Side-chain substitutions in a minibinder against a DUF2018 domain-containing protein

The target is a DUF2018 domain-containing protein from Campylobacterales.

Target sequence: MSIFKDWFTEDEDDIFMGSPKSKFFDVVNEASKDIVEEEIDKIIEKLAVLEMMMSEDKGEEFNINNHIKEYILENEDKVKAMKKGLYVEFTGEIICRLDS

Starting binder sequence: PLPGETPREEERRELEKEEKLASAFLYLGETPEGRRFLRRKFGFGPEQQPEFEAMVARYRADLKEVIRRLKAL

Modelled complex:
Amino acid sequence: MSIFKDWFTEDEDDIFMGSPKSKFFDVVNEASKDIVEEEIDKIIEKLAVLEMMMSEDKGEEFNINNHIKEYILENEDKVKAMKKGLYVEFTGEIICRLDS
Amino acid sequence: PLPGETPREEERRELEKEEKLASAFLYLGETPEGRRFLRRKFGFGPEQQPEFEAMVARYRADLKEVIRRLKAL
Repeated sequence: MSIFKDWFTEDEDDIFMGSPKSKFFDVVNEASKDIVEEEIDKIIEKLAVLEMMMSEDKGEEFNINNHIKEYILENEDKVKAMKKGLYVEFTGEIICRLDS
Repeated sequence: PLPGETPREEERRELEKEEKLASAFLYLGETPEGRRFLRRKFGFGPEQQPEFEAMVARYRADLKEVIRRLKAL
């Protein structure tokens, strides 16, 4: 970690104060309630659509929750990377509305 | 303002809020994931690289100003 420490030495500030998850929740807690609610509703809508599409493709015996658990166990690093990207994406959607 | 909060305490709370939001903006501009999002969101291609870097520089300046104001309290 010494390399990153060097590029912030002049300011003595630590710009990297957390993870994508922590930045998302910082924004959720501090941003306009209306904006946060609208963006979270969009996330829920996307999830609903994705679950419907999966159910239509896989049929009645498909247990989405069990499949999710198995997928995470088999793809831990890939899921972590995707979660990181989604936290960044959703943070950005909220923040960019605050700047307007 | 919160109940029982002095004007100085209110100003510190507001600045700490701004610091968290400004830090999140800078995180977007300083990380590969965040830069990818910003480029996609605003349509920055190679020809728009100077405009993109100006946006990131603005985020950095905003955070420095908030930190300066907090230290002045």

All structures and outcomes are computed rather than measured, each effect coming from a comparison of predicted interfaces.

The first round puts valine in place of the binder's Gly34, which lies in helix 2 and only grazes the target's Val88. The calculation disfavors the substitution, and the starting design remains the running best. No reliable binding arrangement is predicted, perhaps because a branched side chain needs room that glycine leaves free.

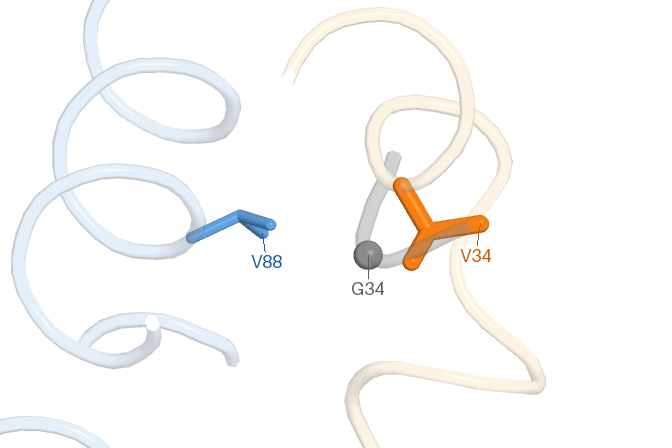
Valine in place of Gly34 near target Val88, with the old residue gray, the new one orange and the target blue. Dashes in these pictures mark polar contacts in a single prediction; the text goes by what most predictions agree on, which may be fewer bonds.

Round two tries histidine in place of Lys64, a helix 3 residue with no lasting target contact. The calculation is essentially indifferent, and lysine stays. Histidine also makes no lasting contact, and a new salt bridge between binder Arg40 and target Glu89 brings no evident advantage.

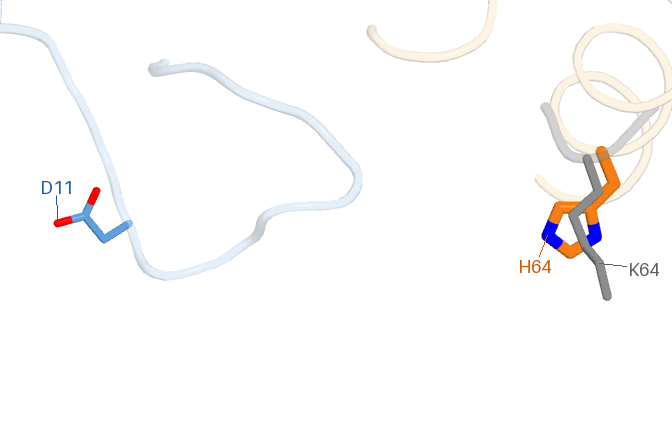
Histidine in place of Lys64, with target Asp11.

In round three, methionine stands in place of Phe25, which rests against target Ile95 and Asp99 from helix 1. This variant is favored by the calculation and becomes the running best. Methionine keeps the Ile95 contact and exchanges Asp99 for Cys96, suggesting that a flexible chain suits this site better than a rigid ring.

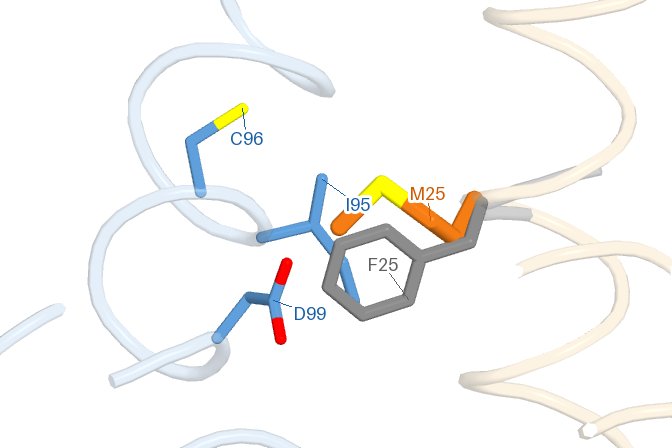
Methionine in place of Phe25, with target Ile95, Cys96 and Asp99.

Round four introduces glutamine in place of Lys20, a helix 1 residue that lies against target Glu30 and forms a salt bridge with it. The calculation strongly disfavors the change, so lysine is retained. The binder's placement becomes uncertain, plausibly because a positive charge is lost beside an acidic patch.

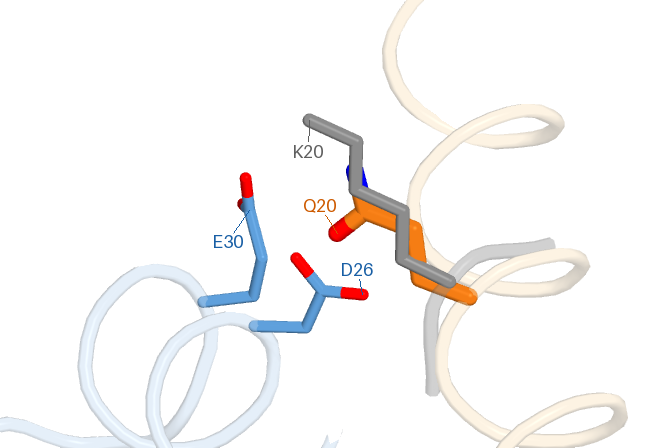
Glutamine in place of Lys20, overlaid on the earlier pose, with target Asp26 and Glu30.

Round five combines isoleucine in place of Leu21, phenylalanine in place of Tyr27 and glutamate in place of Pro46. In helix 1, Leu21 touches target Val27, Glu30, Ile95 and Leu98, and Tyr27 touches target Pro20 and Lys23; the loop residue Pro46 has no stable partner. The set is neither favored nor disfavored and is not kept. Isoleucine loses Val27, phenylalanine adds target Ser19 and Val88, and glutamate remains unengaged, so gains and losses may cancel.

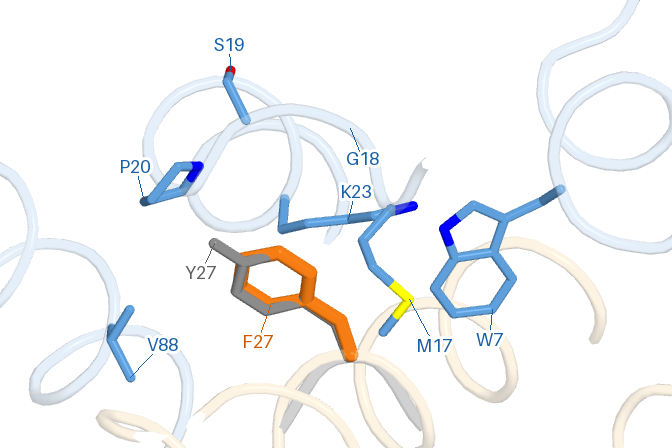
Phenylalanine in place of Tyr27, with the old binder overlaid on the new pose, near target Ser19, Pro20, Lys23 and Val88.

Round six sets tyrosine in place of Leu28, which sits in helix 1 over target Gly92. It is strongly disfavored by the calculation and dropped. No dependable complex emerges. Glycine leaves a shallow hollow on a helix, which may accommodate leucine but not a long ring with a polar tip.

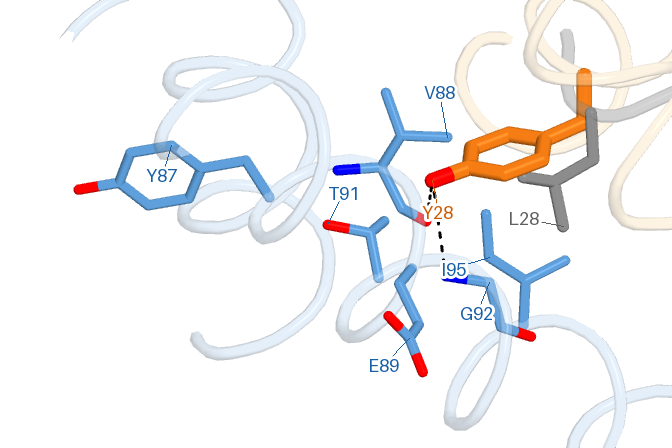
Tyrosine in place of Leu28, with target Val88, Thr91, Gly92 and Ile95.

Methionine in place of Leu38, a helix 2 residue that just brushes target Cys96, follows in round seven. The calculation disfavors it, and leucine stays. The binder can no longer be placed with confidence, a result that so marginal a contact does not explain.

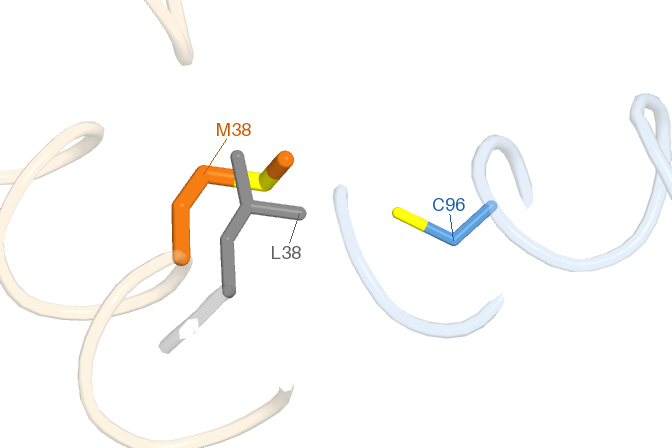
Methionine in place of Leu38, with target Cys96.

Round eight puts phenylalanine in place of Leu21, the residue against target Val27, Glu30, Ile95 and Leu98. The variant is disfavored and set aside. The ring retains all these neighbors and adds Ala31, so touching more of the target need not mean fitting it better.

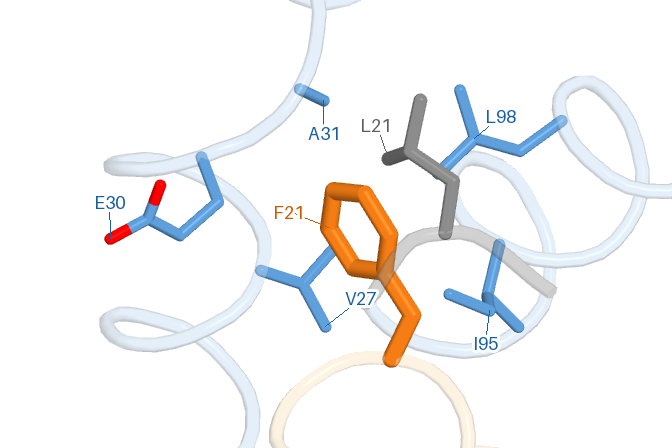
Phenylalanine in place of Leu21, with target Val27, Glu30, Ala31, Ile95 and Leu98.

Round nine alters helix 1 with methionine in place of Lys20, glutamate in place of Ala24 and arginine in place of Met25. On the target, Lys20 pairs with Glu30, Ala24 meets Lys23, and Met25 meets Ile95 and Cys96. The calculation strongly disfavors the combination, which is discarded. Its docking is unresolved. Removing the lysine's charge or crowding glutamate into alanine's space could contribute, but the effects cannot be separated.

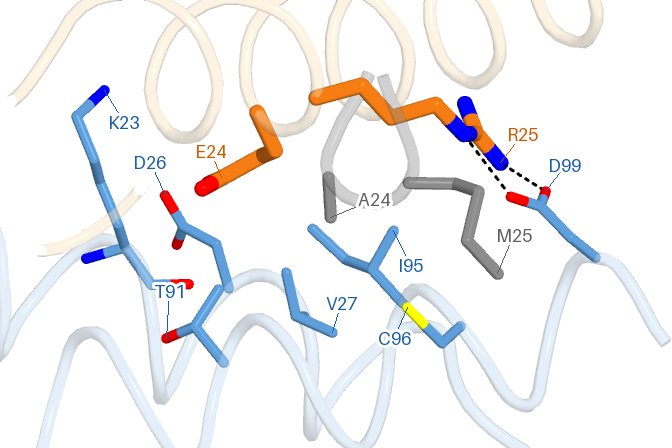
Glutamate in place of Ala24 and arginine in place of Met25, with target Lys23, Asp26, Ile95 and Asp99.

Round ten brings isoleucine in place of Lys17, glutamate in place of Leu21 and serine in place of Met25, all in helix 1. Lys17 leans on target Glu30, while the other two cover the largely nonpolar patch around target Val27, Ile95, Cys96 and Leu98. This set too is strongly disfavored, leaving the running best unchanged. The prediction settles on no clear arrangement, possibly because polar side chains cover that patch poorly, though no single substitution can be blamed.

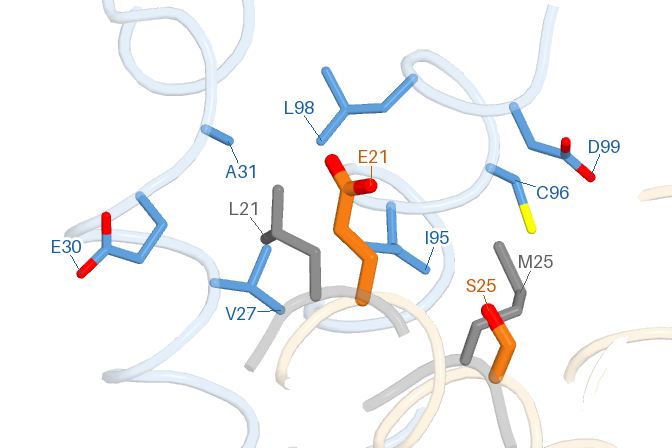
Glutamate in place of Leu21 and serine in place of Met25, overlaid on the earlier pose, with target Val27, Ile95, Cys96 and Leu98.

In round eleven, asparagine appears in place of Phe37, whose ring extends from helix 2 across target Glu89, Gly92 and Glu93. The calculation disfavors it, and phenylalanine is kept. The binding geometry becomes doubtful, probably because a short polar amide cannot cover the surface over Gly92 as a ring does.

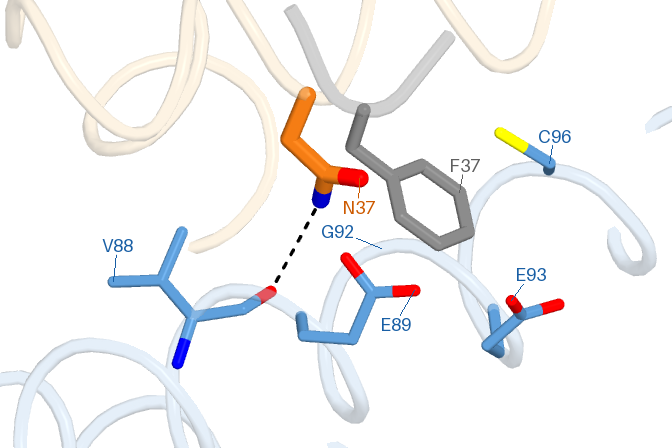
Asparagine in place of Phe37, with target Glu89, Gly92 and Glu93.

Round twelve tests alanine in place of Phe37, at the same patch. This substitution is strongly disfavored and is not adopted. Again no trustworthy complex is predicted, consistent with a methyl group leaving still more of that surface uncovered.

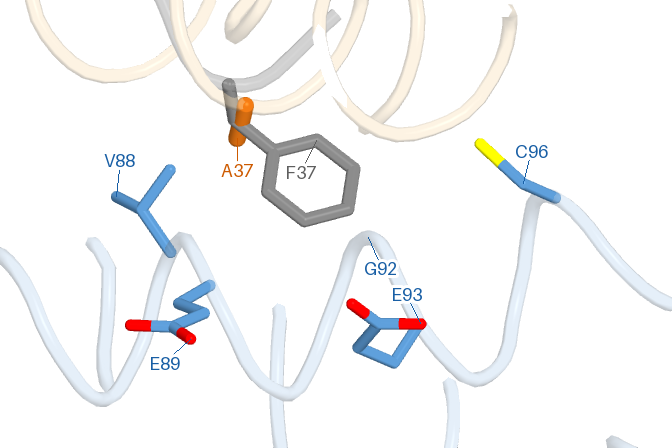
Alanine in place of Phe37, overlaid on the earlier pose, with target Glu89, Gly92 and Glu93.

Round thirteen makes only one change, phenylalanine in place of Tyr27, which touches target Pro20 and Lys23. Favored by the calculation, it joins Met25 in the running best. The ring keeps both contacts and adds target Met17 and Ser19, although binder Leu21 loses target Ile95. Without its hydroxyl, the ring may settle more easily against the target's loop. The accompanying substitutions in round five apparently masked this benefit.

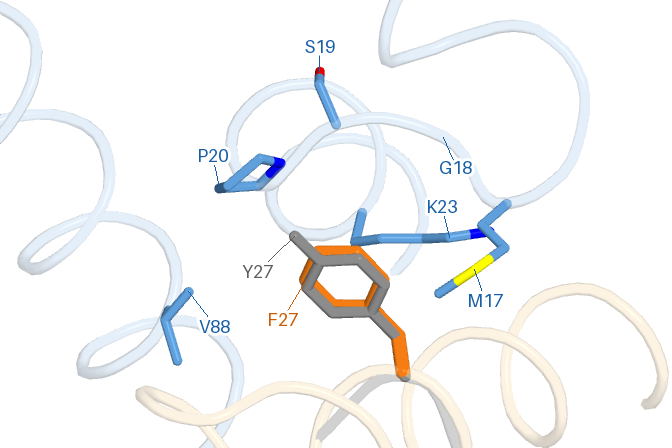
Phenylalanine in place of Tyr27, with target Met17, Ser19, Pro20 and Lys23.

Round fourteen puts tryptophan in place of Phe37, over target Glu89, Gly92 and Glu93. The calculation disfavors the larger ring, so phenylalanine remains. Tryptophan holds those contacts and also reaches Cys96. Since smaller residues fare worse too, the site appears to select for shape rather than bulk.

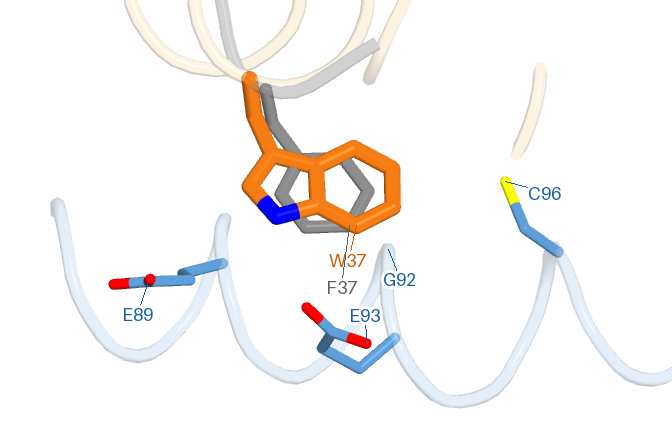
Tryptophan in place of Phe37, with target Glu89, Gly92, Glu93 and Cys96.

Round fifteen joins arginine in place of Lys20, histidine in place of Leu21 and leucine in place of Phe37. The outgoing residues meet the target at Asp26 and Glu30; at Val27, Glu30 and Leu98; and around Gly92, respectively. The trio is strongly disfavored and is not carried forward. Its position on the target is uncertain. Arginine preserves the charge, but reshaping three contact points together may disrupt the fit of both helices.

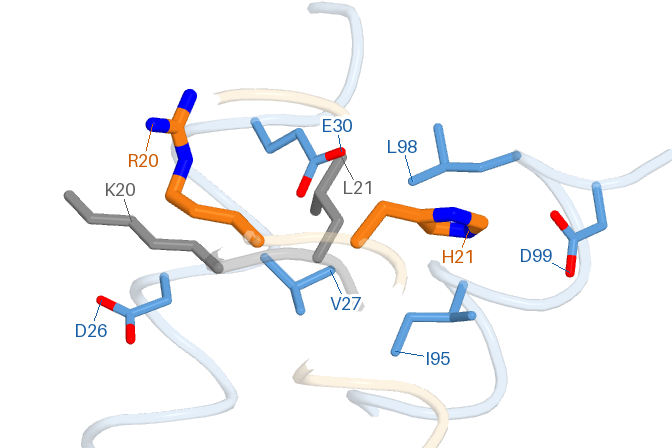
Histidine in place of Leu21 and arginine in place of Lys20, with target Asp26, Val27, Glu30 and Leu98.

Round sixteen tries leucine in place of Phe42, a helix 2 residue touching target Cys96. The calculation shows no clear preference, and the running best stands. Leucine has no persistent contact, while binder Leu26 gains one with target Phe4, so the ring at position 42 seems dispensable.

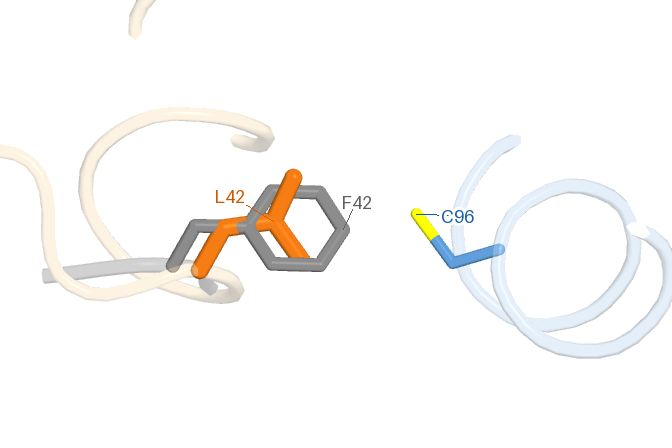
Leucine in place of Phe42, with target Cys96.

Round seventeen combines arginine in place of Met25, valine in place of Thr31 and leucine in place of Phe42. At this stage Met25 touches target Ile95, Phe42 touches target Cys96, and the loop residue Thr31 has no regular partner. The calculation strongly favors the set, which becomes the running best. Arg25 lies along Ile95 and forms a salt bridge with target Asp99, Val31 skims target Met17, and Leu42 meets Cys96. Elsewhere, binder Leu28 gains target Thr91 and Ile95, binder Lys41 gains Cys96, and binder Lys20 loses its salt bridge to target Glu30.

Arginine plausibly suits its site by offering a hydrocarbon stem to Ile95 and a charged tip to Asp99. It is never tested alone, however, and also appears in the disfavored set of round nine, so the credit belongs to the combination.

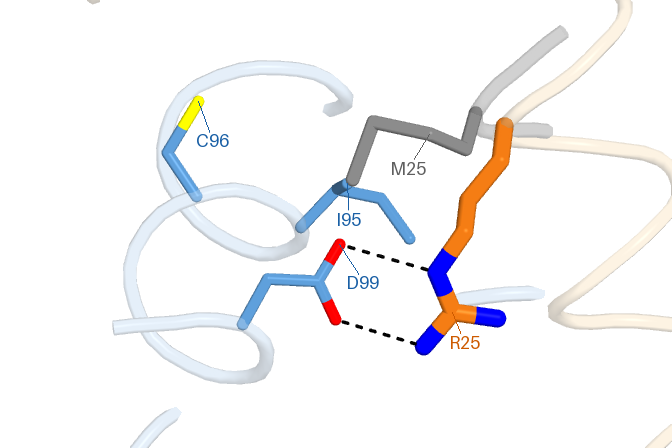
Arginine in place of Met25, with target Ile95, Cys96 and Asp99.

Round eighteen introduces methionine in place of Lys17, glutamate in place of Phe37 and glutamine in place of Lys41. Lys17 touches target Glu30, Phe37 covers the Gly92 patch, and Lys41, in helix 2, forms a salt bridge with target Glu93 and touches Cys96. The variant is strongly disfavored by the calculation and is not kept. Met17 still meets Glu30, and Gln41 meets Glu93 and Cys96 without the salt bridge. Glu37 touches target Glu89 and Gly92 but brings its negative charge close to Glu93, so repulsion may compound the lost attraction.

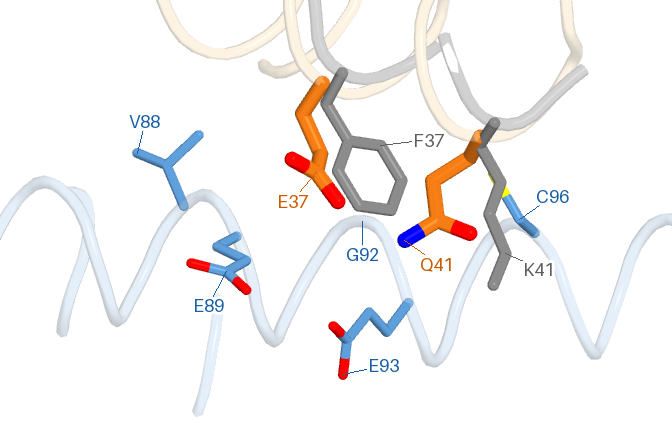
Glutamate in place of Phe37 and glutamine in place of Lys41, with target Glu89, Gly92, Glu93 and Cys96.

The best design overall is that of round seventeen, which differs from the start by Arg25, Phe27, Val31 and Leu42. It is strongly favored over the starting design, and its interface is predicted with confidence.

Final binder sequence: PLPGETPREEERRELEKEEKLASARLFLGEVPEGRRFLRRKLGFGPEQQPEFEAMVARYRADLKEVIRRLKAL

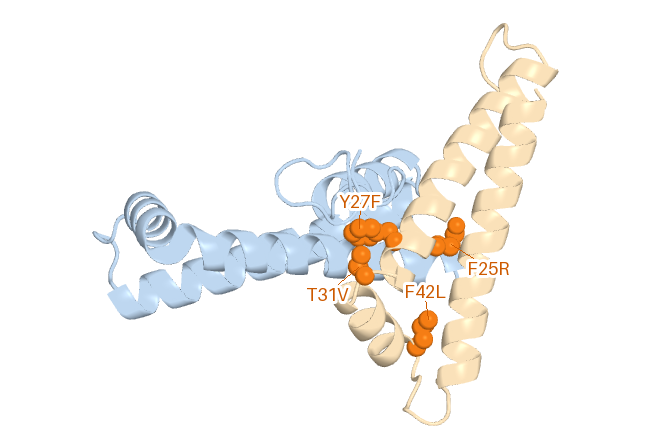
The final complex, with the target pale blue, the binder pale orange and side chains that differ from the start as orange spheres.

The predictions favor a binder whose first two helices present closely fitted nonpolar side chains bordered by positive charges. The nonpolar set comprises Leu21 against target Val27 and Leu98, Leu28 and Phe37 over target Gly92, and Phe27 beside target Met17 and Pro20. Around it, Lys17 and Lys20 face target Glu30, Lys41 pairs with target Glu93, and position 25 takes a long flexible chain, with arginine reaching target Asp99 in the best combination. Lysine is preferred to glutamine at position 20, although its salt bridge need not persist. Binder Ser23 adds a hydrogen bond to target Lys23, binder Glu33 rests on target Val88, and position 42 accepts leucine or phenylalanine.

The predictions disfavor the aromatic replacements tried at Leu21 and Leu28, valine at position 34, methionine at position 38, and either smaller or larger residues at position 37. They also weigh against combinations that put acidic side chains into the nonpolar contacts while removing the lysines that face this acidic target surface.